# Mutations in a minibinder against a Fusarium alpha-glucuronidase domain protein

The binder covers a largely helical surface of an alpha glucuronidase N-terminal domain-containing protein from Fusarium, where aromatic and aliphatic side chains lie among charged and polar ones. It has 83 residues and makes most of its contacts through its third helix.

Target sequence: MLFRTAVVSSLALYGLAVAETGIDGWLRYKKLPYKAADNFKHPKSIITLNATKSSPVYTAGTELQDAFAGIFGEQVPRRFKGCDHQNSIIVGTLDAYHDACGKAQIPAVIEEDGFWLSTKGGSVKIVGHNERGALYGAFEYSSMLSQGNFSDISYVSNPTNAIRWTNE

Starting binder: MSRRRRIRFILPARIVIRLIIRFRRLMRRGADSEEIEEVLREMRYFLDEMKKLAGGDFDAQHLLIQLKYIFYELKHPFEERKR

All structures and binding effects here are computed, and however reasonable they look, none is measured. Each design is compared with the parent sequence, the best one so far, and mutations always refer to the binder.

## Y69V

Y69V sends computed binding sharply down. In helix 3, the tyrosine rests against target Y136 and F139, whereas valine reaches only F139. Binder Y72 gains a hydrogen bond to target E63, but this does not compensate. Valine is short, β-branched and poorly suited to helices, which may explain the loss. The starting sequence remains the parent.

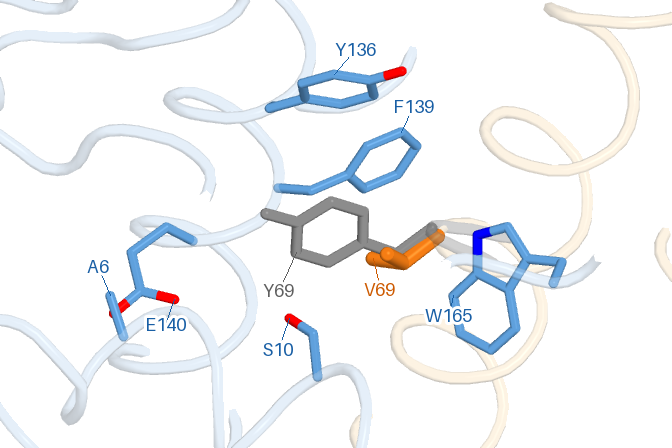
Position 69 in Y69V near target Y136, F139 and E140, with the old side chain gray, the new one orange and target residues blue. The close-ups each come from a single predicted structure, whose polar contacts are dashed; the description keeps to bonds found in a majority of the models.

## F9S+I10V

This helix 1 pair ranks worse and is dropped. Position 9 has no consistent target contact as either residue, while position 10 moves from target L27 to I23 and W26. Binder R14 loses its salt bridge to target D24, and binder F58 and Q61 lose contact with target Y34 and I71, respectively. Smaller side chains may unsettle the seating of the helices, though neither mutation is tested alone.

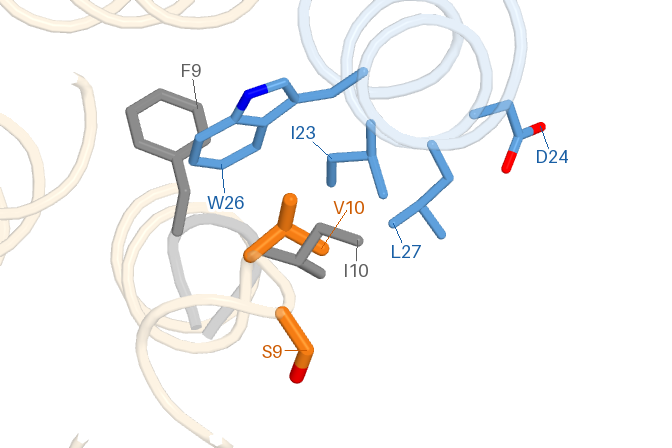
F9S+I10V, shown with target I23, D24, W26 and L27.

## E73Q

E73Q is predicted to be advantageous. The helix 3 glutamate touches target Y136 and W165, and glutamine keeps only Y136. Binder Y69 now contacts and hydrogen-bonds to target E140, and binder Y72 meets target E63, although binder H76 loses its hydrogen bond to target R132. A neutral amide plausibly suits this aromatic patch, with E140 nearby, better than a negative charge does. E73Q joins the parent sequence.

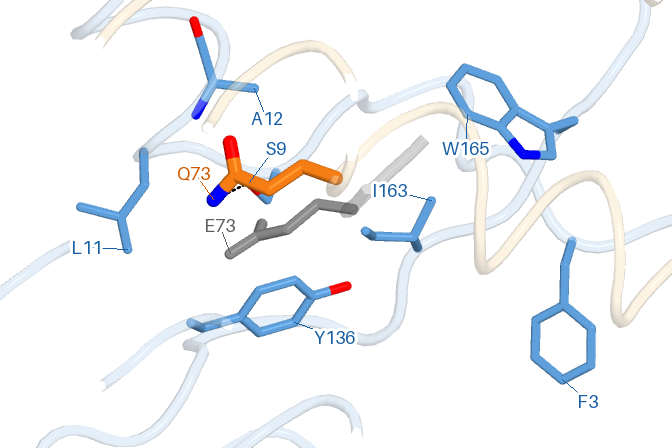
E73Q beside target Y136, I163 and W165.

## G56R+D59M

Computed binding goes up with G56R+D59M. In the loop before helix 3, glycine only grazes target G70, while arginine lies along target F72 and G73 and hydrogen-bonds to the F72 backbone. At binder position 59, methionine keeps the aspartate's contact with target W26 and adds L32, nonpolar neighbours that should suit it better. Either mutation could account for the gain, and both are carried forward.

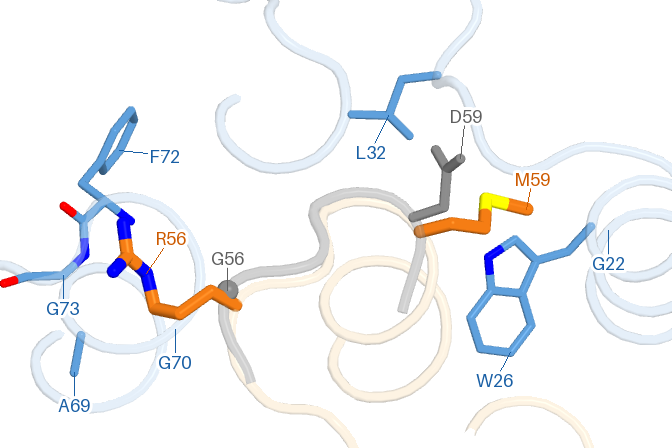
G56R+D59M among target W26, L32, G70, F72 and G73.

## H76F

The H76F design ranks better and becomes the parent sequence. Late in helix 3, histidine contacts only target R132, whereas phenylalanine also reaches P56 and L135. The larger, nonpolar ring probably covers this partly hydrophobic patch more fully. Elsewhere, binder Y72 hydrogen-bonds to target E63 and binder P77 meets target R132, while binder R14 leaves target I23.

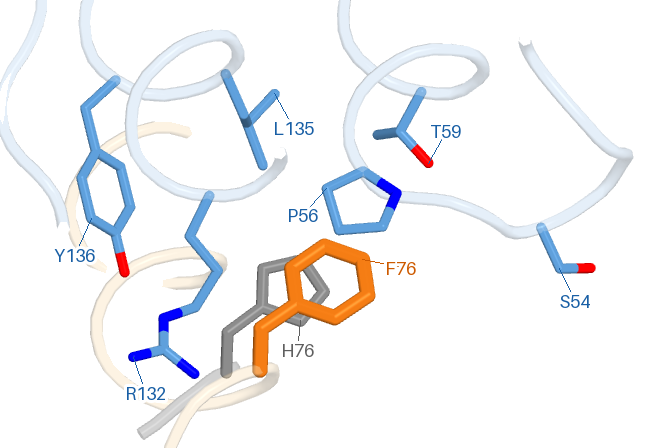
H76F next to target P56, R132 and L135.

## P77A

P77A is predicted to be tolerated, with no gain, so proline stays. Alanine gives up the contact with target R132 and only brushes W165. Binder F76 picks up target Y136, while binder Y72 loses its contact and hydrogen bond with target E63. These changes may offset one another, or simply matter little.

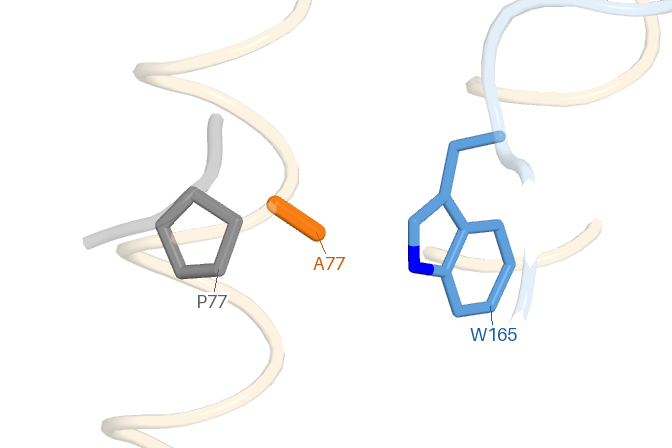
P77A near target W165, with the old binder superimposed on the new pose.

## P77D

With P77D, computed binding holds level and the parent sequence stands. Aspartate also leaves target R132, forming no salt bridge with it, and only skims T5. Binder F76 and Y72 change as they do with alanine, which suggests that these adjustments follow from removing proline.

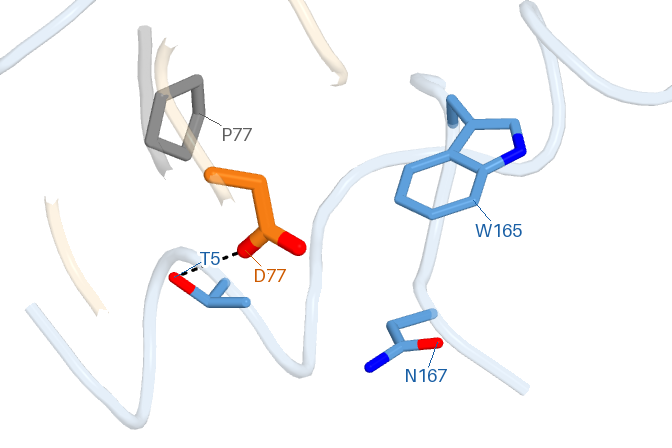
P77D with target T5, W165 and N167, the old binder overlaid on the new pose.

## Q66E

Q66E ranks about the same and is not adopted. Glutamine and glutamate both hydrogen-bond to target S143 from helix 3. Either can accept a bond from the serine hydroxyl, and the added charge makes no evident difference.

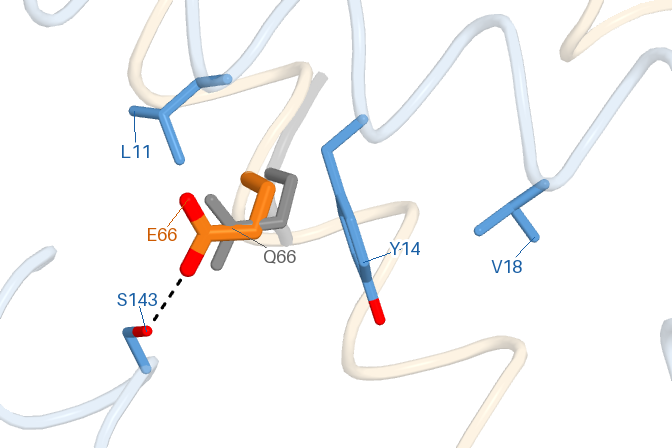
Q66E alongside target S143, L11, Y14 and V18.

## Y69M+I70W

Y69M+I70W leaves computed binding essentially unchanged and is not kept. Methionine retains target F139 but loses Y136 and E140, including the hydrogen bond. Binder I70 has no persistent contact in this parent, whereas tryptophan reaches target L16 and A19, and binder F76 adds target T59.

Valine at position 69 also touches only F139, so the lost Y136 contact alone does not explain its penalty. Methionine's length and helical preference may help, but compensation by W70 or the changed parent is also possible.

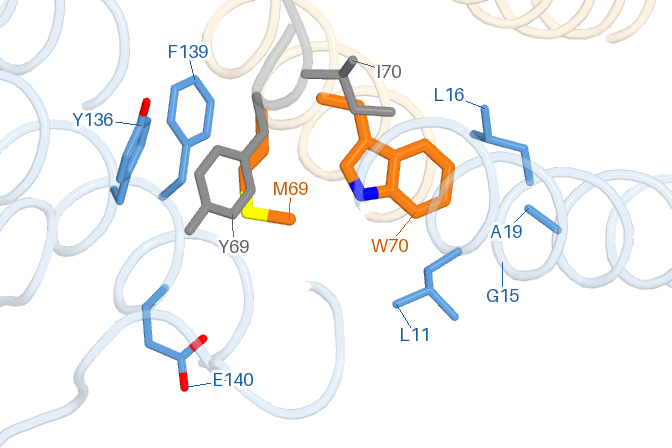
Y69M+I70W with target L16, A19, Y136, F139 and E140.

## I17T+Y72N

I17T+Y72N is predicted to be severely damaging and is discarded. The complex can no longer be modelled reliably, so new contacts cannot be assigned. In the parent, binder Y72 sits against target T59, E63, L135 and F139 and hydrogen-bonds to E63, a span that asparagine is too small to cover. Binder I17, in helix 1, makes no lasting target contact there. Loss of the tyrosine is the likelier cause, but threonine could also disturb the binder's fold.

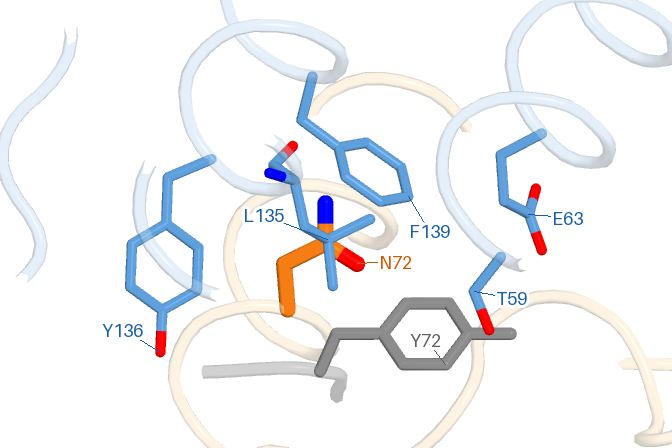
Y72N near target T59, E63, L135 and F139, with the variant placed on the earlier design's pose.

## D57T

The loop mutation D57T ranks level with the parent sequence, which is retained. Neither residue engages the target consistently, yet the binder settles differently. Its F9, I10 and F76 gain contacts with target L27, D24 and T59, respectively, and its R56 loses a hydrogen bond to the target G70 backbone. Local contacts do not explain this movement.

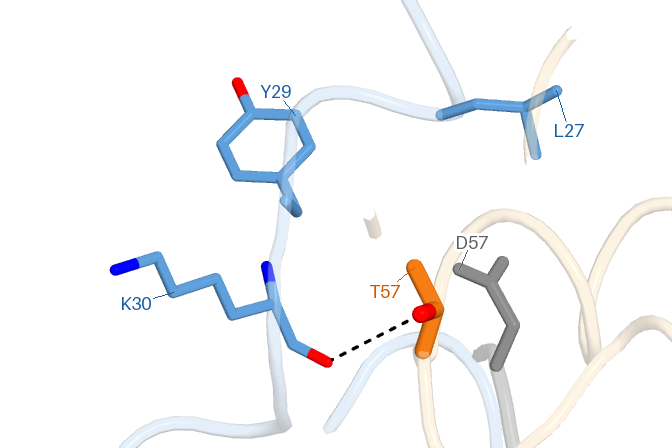
D57T in the vicinity of target L27, Y29 and K30.

## L74H

Computed binding is steady with L74H, which is not carried forward. The helix 3 leucine has no regular target partner in this parent, while histidine meets target I163 and W165. Binder R14 and F76 also gain target I23 and T59, respectively. These additions may be too peripheral to matter.

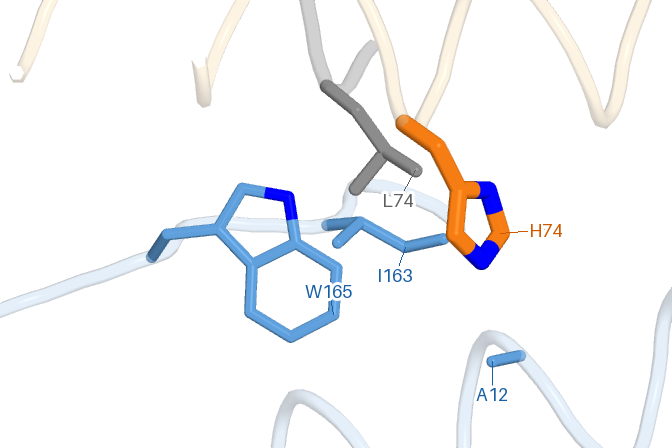
L74H beside target A12, I163 and W165.

## M27E+Y69Q

M27E+Y69Q is predicted to be tolerated, and the parent sequence is unchanged. In helix 1, glutamate loses the methionine's contact with target W165. Glutamine at position 69 keeps target F139 but gives up Y136 and E140, along with the hydrogen bond. The binder repositions, and its F76 reaches target T59. Glutamine, like methionine, is longer than valine and more favorable in a helix, which may be why it can replace the ring in this parent.

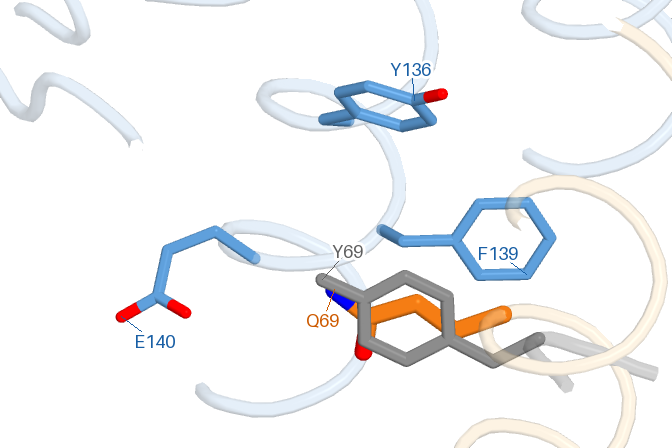
Y69Q facing target Y136, F139 and E140.

## H62F

H62F ranks neither better nor worse, and histidine is kept. Both rings lie against target S146 and Q147 from helix 3, but phenylalanine cannot form the hydrogen bond to S146. That bond may contribute little, or nonpolar contact may replace it.

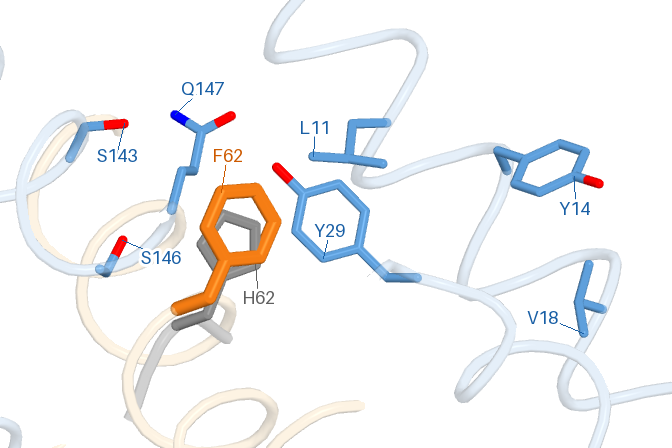
H62F with target S143, S146 and Q147.

## L74M

L74M has no appreciable effect on computed binding and is not adopted. Where leucine has no stable contact, methionine only grazes target W165, and binder F76 adds target S55 and T59. As with histidine, the result suggests a permissive position at the interface edge.

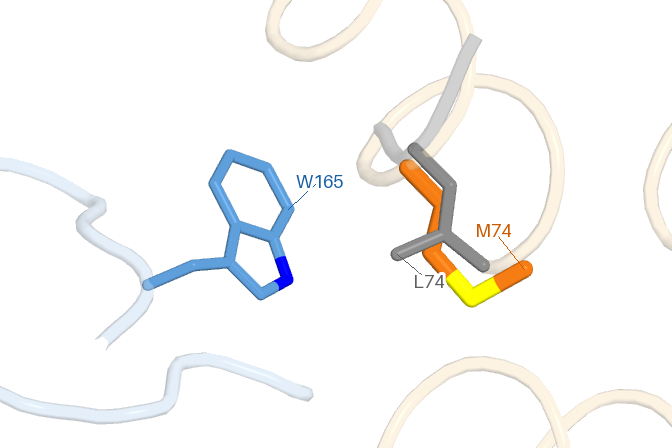
L74M near target W165.

## The resulting binder

The best design carries G56R+D59M+E73Q+H76F. It ranks far better than the starting sequence, and its interface is predicted with confidence.

Final sequence: MSRRRRIRFILPARIVIRLIIRFRRLMRRGADSEEIEEVLREMRYFLDEMKKLAGRDFMAQHLLIQLKYIFYQLKFPFEERKR

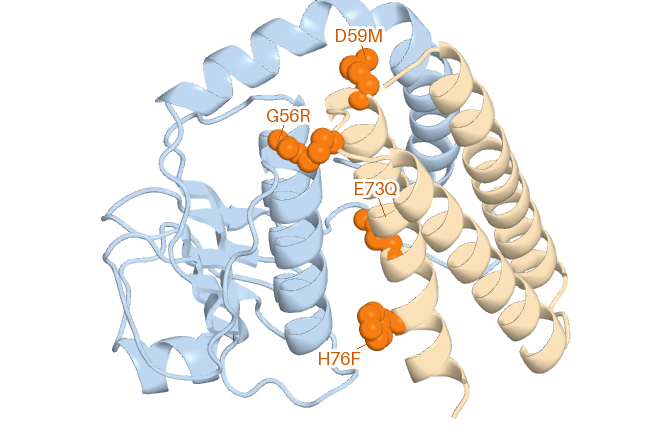
The whole final complex, with the target pale blue, the binder pale orange and side chains that differ from the start as orange spheres.

## What the predictions favor on this target

Binder helix 3 carries most of the interface. The predictions favor neutral glutamine over glutamate at position 73, beside target Y136, and a hydrophobic ring at 76, against target P56, R132 and L135. Arginine at 56 and methionine at 59 are favored as a pair, reaching the target F72 backbone and the nonpolar W26, respectively. Binder Y72, spanning target T59, E63, L135 and F139, appears worth preserving, though it is never mutated alone.

Position 69, over target F139, takes tyrosine, and also methionine or glutamine in the combinations tried. Position 62 accepts either ring tested, and 66 either glutamine or glutamate, while 57, 74 and 77 allow substitution without benefit. Salt bridges from binder K51 to target D66, K68 to E63 and D66, and E80 to R132 appear in both the starting and final models, but their importance is untested.

The changes to avoid are valine at 69 and the side-chain reductions F9S+I10V and I17T+Y72N. Extra contacts at the interface edge do not by themselves raise predicted binding.